Researcher: The target is bacterial D-aminoacyl-tRNA deacylase: MRVLLQKVSSASVRVESEGALPESVGFNARPETERSIGAGLVLFVGVQDADDEADVRWMAKKVAQMRIFADSADEDGAGKAGRMNRSVLDVGGSVLSVSQFTLYANIRRGNRPSFVEAGEPEHAREIWEMFGRVLRDEYGLRVVSGVFGAHMDVALVNDGPVTIWLDSAAR
The starting minibinder is: GRRVLEVNFDTPDPEKAHAKKPGDQIRFMGRSYRVKSVNIIEAINPWGEDIYLVTIVAIEEPS

Predicted complex (target, then binder):
Amino acid sequence: MRVLLQKVSSASVRVESEGALPESVGFNARPETERSIGAGLVLFVGVQDADDEADVRWMAKKVAQMRIFADSADEDGAGKAGRMNRSVLDVGGSVLSVSQFTLYANIRRGNRPSFVEAGEPEHAREIWEMFGRVLRDEYGLRVVSGVFGAHMDVALVNDGPVTIWLDSAAR
Amino acid sequence: GRRVLEVNFDTPDPEKAHAKKPGDQIRFMGRSYRVKSVNIIEAINPWGEDIYLVTIVAIEEPS
């Protein structure tokens, strides 16, 4: 199971089939009409056939408890602004979770990426949905999600930037 | 510093994939951004469809 984690000040996902505006301008994000978060994390989630509940639980713990949020500058004075001592849980941040098959790219042959190493779609959907449930139900995170297999526009504003690659097979 | 907007999507439609160019404006969450770069990759999705993978990077403009 692979996750590309990005720390954000805001993010949204627009699902093409849910009556979003056409194309070309990117998002006109409105909280009542789009799947959006403020400060928190965007998670691009890739699943392979070997992934199971143990991979999900390891990944959820890592994401929920990772100390990548700054301490308050007001608490620490001038010398400690920007130290990463807090988790997304500690700051009350939200999570935007998006299924992302591109995390299992194979480009060894030719110049066109092939995603044949991505997990079987039904299994990938089940693992991705379980991951969202564990984050929400066991860690108490606000989880906003895309739609598995849909064409989606993901917009995010980096906060940092802080980008972390996680692979449960490398644990 | 200025906020950086990233937009990521996939589409089979070449018109949608090439709709944005460097210098174009995007509004997001009440802020205005200027497109700095557009990266477009032709790929094959897990369902065997030809698609474009598009990444747009835009920099916040002064309001």
């Amino acid at each position: 199971m692979r996750v590309l984690l990005q720390k954000v000040s805001s993010a949204s996902v627009r699902v093409e089939s849910e009556g979003a505006l056409p194309e070309s301008v990117g998002f006109n994000a409105r909280p009542e009409t789009e799947r959006s978060i403020g400060a928190g994390l965007v998670l691009f989630v890739g699943v392979q056939d070997a992934d199971d509940e143990a991979d999900v639980r390891w990944m959820a713990k890592k994401v929920a408890q990772m100390r990548i949020f700054a301490d308050s500058a007001d608490e620490d004075g001038a010398g400690k602004a920007g130290r990463m001592n807090r988790s997304v849980l500690d700051v009350g941040g939200s999570v935007l979770s998006v299924s992302q098959f591109t995390l299992y790219a194979n480009i060894r042959r030719g110049n066109r990426p092939s995603f044949v190493e991505a997990g079987e779609p039904e299994h990938a959907r089940e693992i991705w949905e379980m991951f969202g449930r564990v984050l929400r139900d066991e860690y108490g995170l606000r989880v906003v999600s895309g739609v598995f297999g849909a064409h989606m526009d993901v917009a995010l504003v980096n906060d940092g930037p802080v980008t972390i690659w996680l692979d449960s097979a490398a644990r | 510093g200025r906020r950086v907007l990233e937009v990521n999507f996939d589409t089979p439609d070449p018109e949608k994939a090439h709709a944005k160019k460097p210098g174009d404006q995007i509004r997001f969450m009440g802020r205005s951004y200027r497109v700095k770069s557009v990266n477009i990759i032709e790929a094959i999705n897990p369902w065997g469809e030809d698609i474009y993978l598009v990444t747009i990077v835009a920099i916040e403009e002064p309001s």
Where do they meet?

Modeller: The binder's first strand pairs with target V154 to N158, with binder F28 resting nearby. Binder residues 41 to 53 cover a second patch around target F101, R112, P113 and F115. Every structure and outcome here is a model's prediction, with no binding measurements behind it.

Researcher: What does L5E+E6A do? L5 grazes target A155 to V157, while E6 pairs with L156 and hydrogen-bonds to N158.

Modeller: It ranks far worse, and no reliable pose emerges. Either edit may disturb the strand pairing.

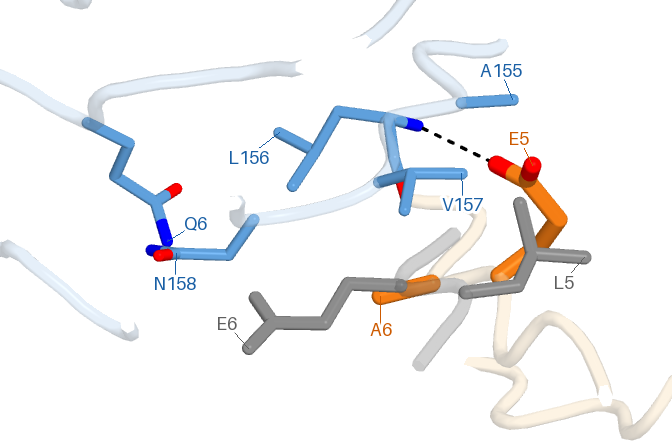
L5E+E6A near target L156 and N158, with old side chains gray, new ones orange and target residues blue. Only one of the repeated predictions is pictured each time, with dashes for its possible hydrogen bonds; the discussion ignores those that don't recur across predictions.

Researcher: And K20I+E42Y? K20 has no lasting contact, and E42 brushes target R112 and P113.

Modeller: It ranks about the same. Y42 leans on R112 to no evident benefit, and I20 stays clear. The start remains the running best.

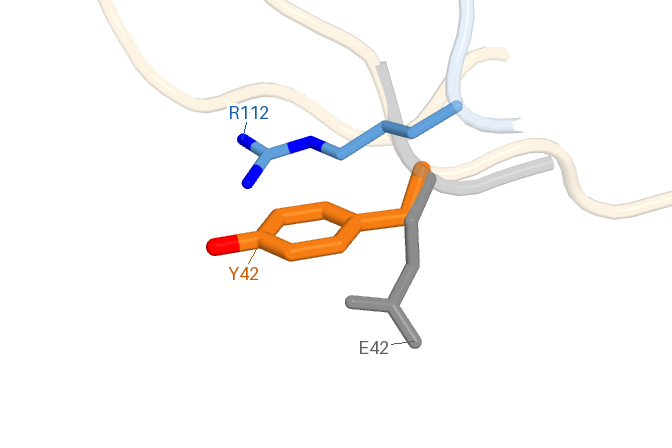
E42Y beside target R112.

Researcher: What about F28I+Y33Q? F28 covers target A11, S12, A29, A155 and V157, and Y33 skims V157.

Modeller: This is expected to be a far weaker binder, with no dependable pose. Removing two rings may cost both interface packing and support for the fold.

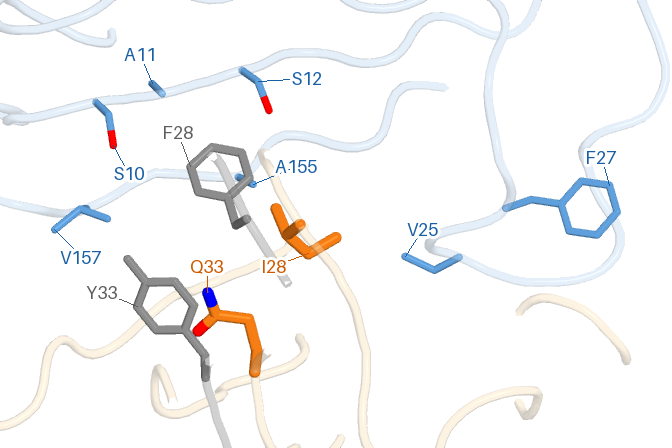
F28I+Y33Q near target A11, S12, A155 and V157.

Researcher: Take N8H+E42Y. N8 makes a backbone hydrogen bond with target V154, and E42 still just reaches R112 and P113.

Modeller: It ranks better and becomes the running best. H8 keeps the bond and adds its ring against target F44, while Y42 only grazes P113. Since the earlier E42Y step was level, histidine is the likelier contributor.

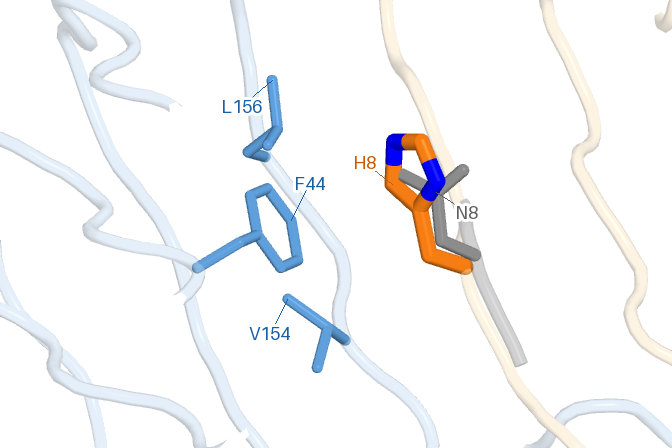
N8H near target F44 and V154.

Researcher: How does K20Q+L53Y fare? K20 now rests on target V25, and L53 on T102.

Modeller: It ranks worse. Q20 mostly leaves V25, and Y53 reaches target F101 while binder I51 loses it. The larger ring may displace its neighbour.

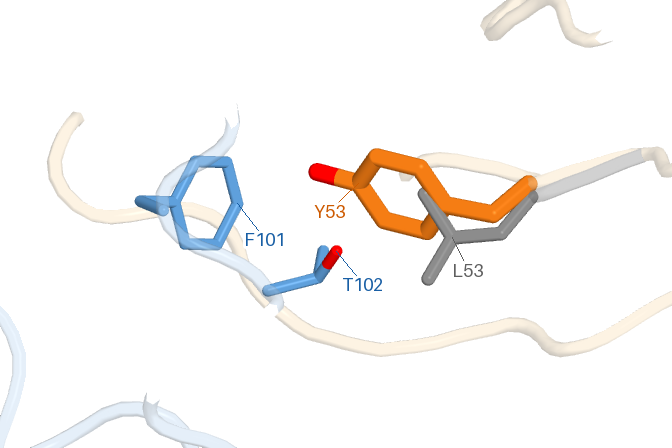
L53Y beside target F101 and T102.

Researcher: Consider E6A+R27P. E6 holds target L156 and N158, and R27 lightly meets target F27 and N28.

Modeller: A far weaker binder is expected. A6 keeps L156 but loses N158, and P27 has no lasting contact. Proline also lacks the backbone NH that strands use, so the fold may suffer.

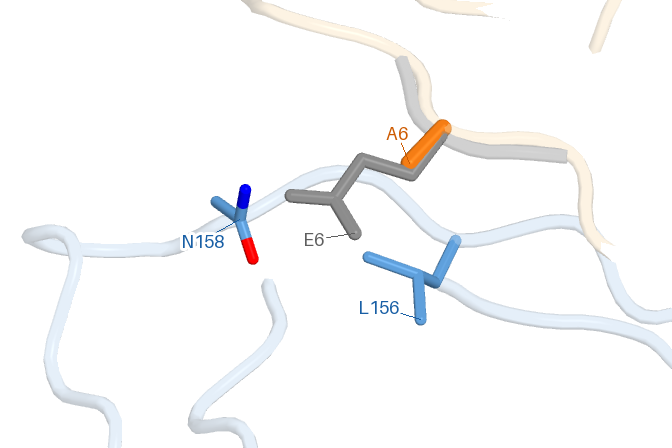
E6A near target L156 and N158.

Researcher: And I41E+D50E? I41 lies against target P113, and D50 has no stable partner in the running best.

Modeller: The pair ranks better and is carried forward. E41 lets go of P113, but E50 forms a salt bridge with target R112, and binder E49 gains a hydrogen bond to H151. Glutamate's extra reach may help, though neither edit is isolated.

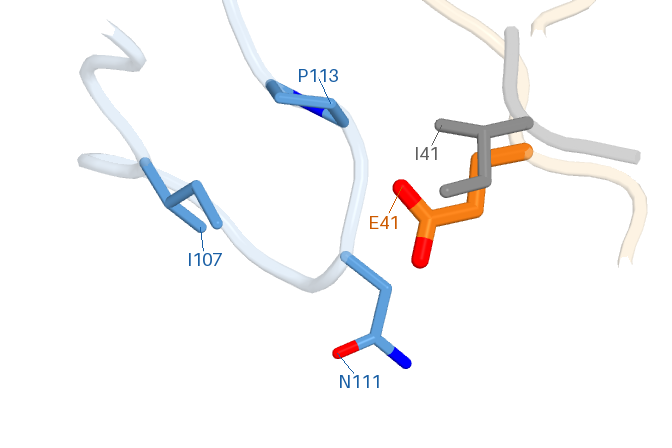
I41E near target N111 and P113.

Researcher: What happens with E41L+W47L? E41 is free, while W47 spans target P121, F148 and G149.

Modeller: It is expected to be a weaker binder. L41 regains P113, but L47 keeps only P121. Leucine probably covers too little of the surface under the tryptophan.

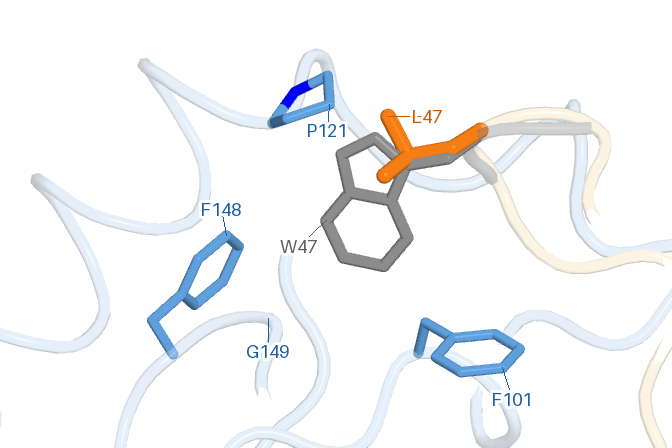
W47L near target P121, F148 and G149.

Researcher: What of F28Y+I59V? F28 sits on target A11, S12, A155 and V157, and I59 is off the interface.

Modeller: The ranking holds about level, so neither is kept. Y28 retains A155 and V157 and hydrogen-bonds to S12, perhaps trading some packing for polar contact. V59 stays away.

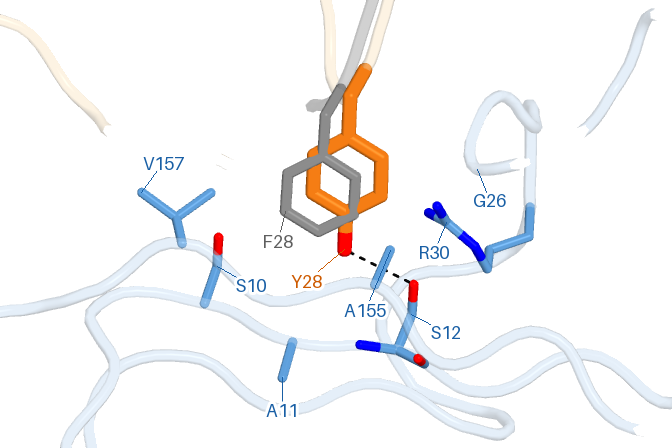
F28Y near target S12, A155 and V157.

Researcher: Take E6L+H8Y. E6 now hydrogen-bonds to target Q6 as well as N158, and H8 touches F44.

Modeller: That ranks worse. Backbone pairing survives, but L6 cannot make those side-chain bonds, and Y8 shifts from F44 to target Q100. Either may be a poorer fit.

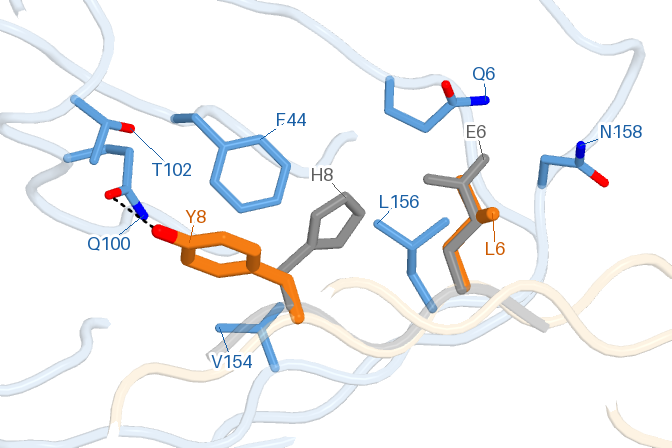
E6L+H8Y near target Q6, F44, Q100 and N158.

Researcher: And F9I+Y42D? F9 lies on target D153, and Y42 now on R112.

Modeller: This is expected to be a stronger binder, the new running best. Both contacts persist, while binder D10 gains backbone pairing with target M152 and binder T11 bonds to target E16. Isoleucine favors strands and may extend the pairing, while aspartate may suit the positive R112.

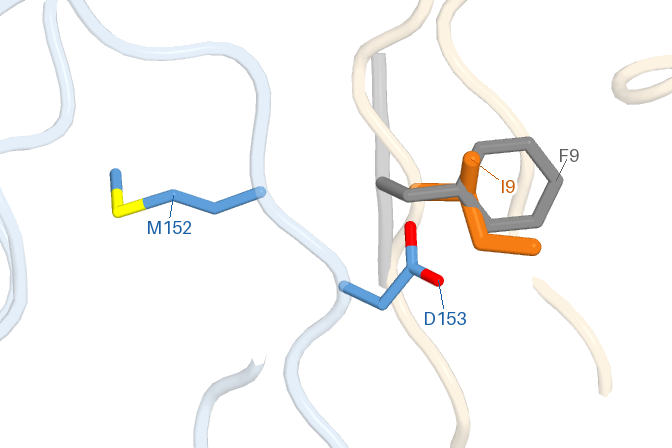
F9I beside target M152 and D153.

Researcher: What about L5R+E50D? L5 skims target A155 to V157, and E50 forms the R112 salt bridge.

Modeller: It ranks far worse, without a trustworthy pose. Earlier designs docked with D50, so suspicion falls on R5, whose charge may disrupt packing beside the paired strand.

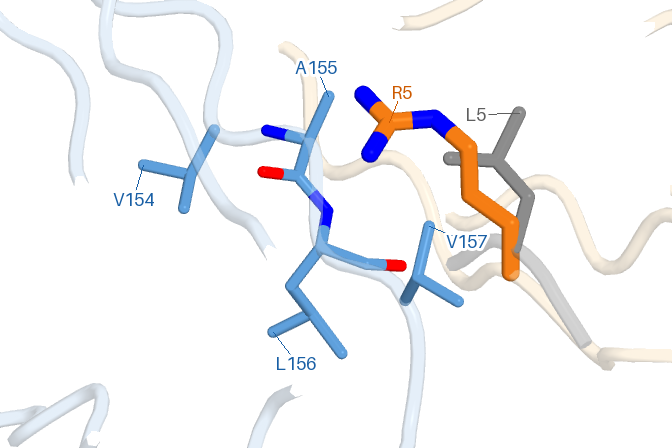
L5R, laid onto the earlier design's pose, near target A155 to V157.

Researcher: Consider E6Q+E50H. E6 bonds to target Q6 and N158, and E50 to R112.

Modeller: Its rank is essentially unchanged, and it is not kept. Binder Q6 loses both side-chain bonds and H50 hardly reaches R112, but binder D42 takes over the salt bridge. Those particular bonds therefore look dispensable.

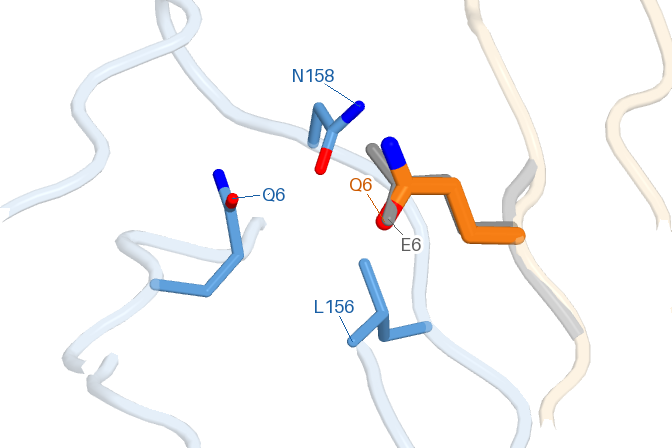
E6Q near target Q6, L156 and N158.

Researcher: How about L5W+M29A? L5 grazes target A155 to V157, and M29 grazes S10, A11 and S36.

Modeller: A weaker binder is expected. W5 presses on A155, A29 loses touch, and binder F28 slips off A11 and S12. Added bulk or the missing methionine may unseat that ring.

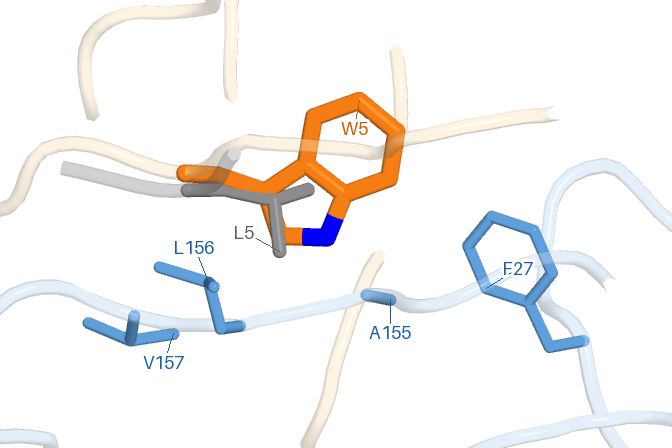
L5W near target F27, A155 and V157.

Researcher: And E6L+D10Y? E6 bonds to target Q6 and N158, while D10 bonds to H151 and pairs with M152.

Modeller: It ranks worse. Y10 keeps M152 and gains target Q100, but the bonds to H151, Q6 and N158 go. Both E6L designs fall back whereas the E6Q design holds, hinting that this position prefers a long polar side chain.

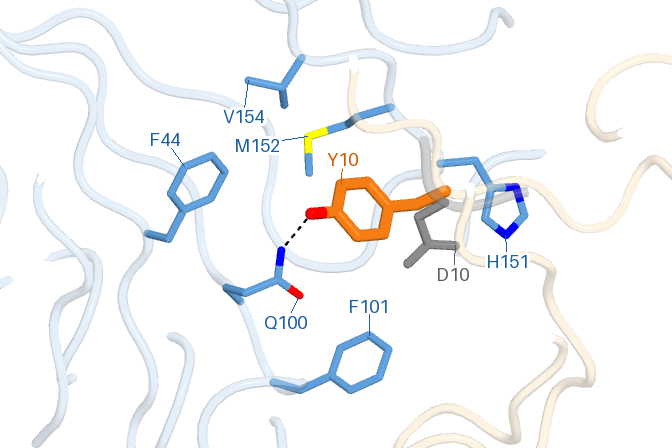
D10Y near target Q100, H151 and M152.

Researcher: What does K16G+I44P do? Binder K16 forms salt bridges with target E16 and D153, close to the like-charged R14. I44 touches R112 and pairs with the P113 and F115 backbone.

Modeller: The result ranks far worse. G16 loses the bridges, and P44 merely rests on F115. Proline cannot donate a backbone hydrogen bond and glycine tends to loosen helices, so both may contribute.

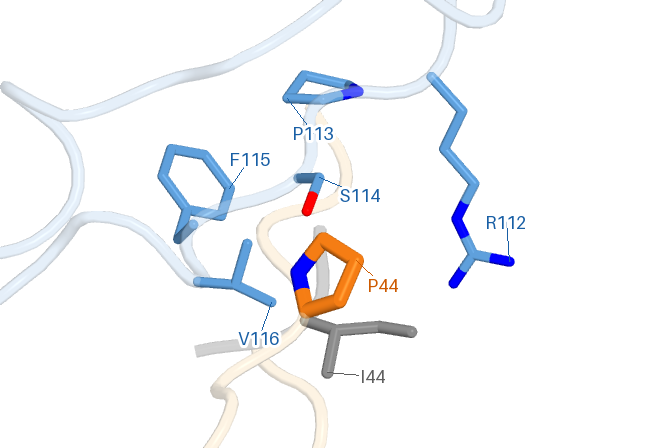
I44P near target R112, P113 and F115.

Researcher: Which design is best overall?

Modeller: The one carrying N8H+F9I+I41E+E42D+D50E. It ranks far better than the start and has a confident predicted interface: GRRVLEVHIDTPDPEKAHAKKPGDQIRFMGRSYRVKSVNIEDAINPWGEEIYLVTIVAIEEPS

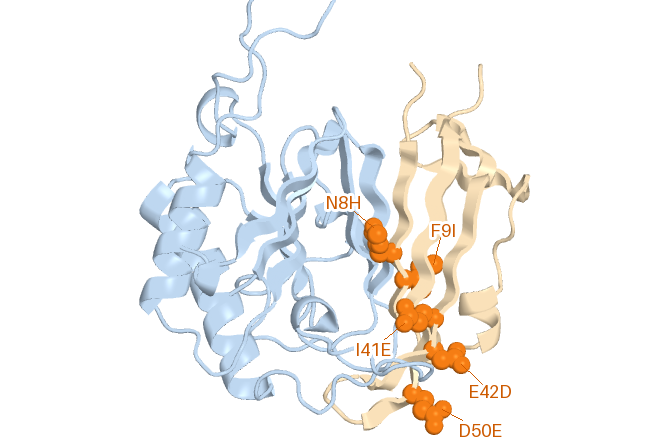
The final complex, target pale blue and binder pale orange, with side chains that differ from the start as orange spheres.

Researcher: So what does this target want?

Modeller: The predictions favor backbone pairing at two places: binder positions 4, 6, 8 and 10 along target M152 to N158, and position 44 against P113 and F115. Around the first, they favor leucine at 5, glutamate or glutamine at 6, histidine at 8 against F44, isoleucine at 9, aspartate at 10, lysine at 16 and phenylalanine or tyrosine at 28. Around the second, they favor tryptophan at 47, binder P46 and I51 against F101, and an acid at 42 or 50 facing R112.

They disfavor proline in strands, charge or bulk at 5, alanine or leucine at 6, and losing the rings at 28 and 47. Since the edits come in pairs, each single preference remains an inference.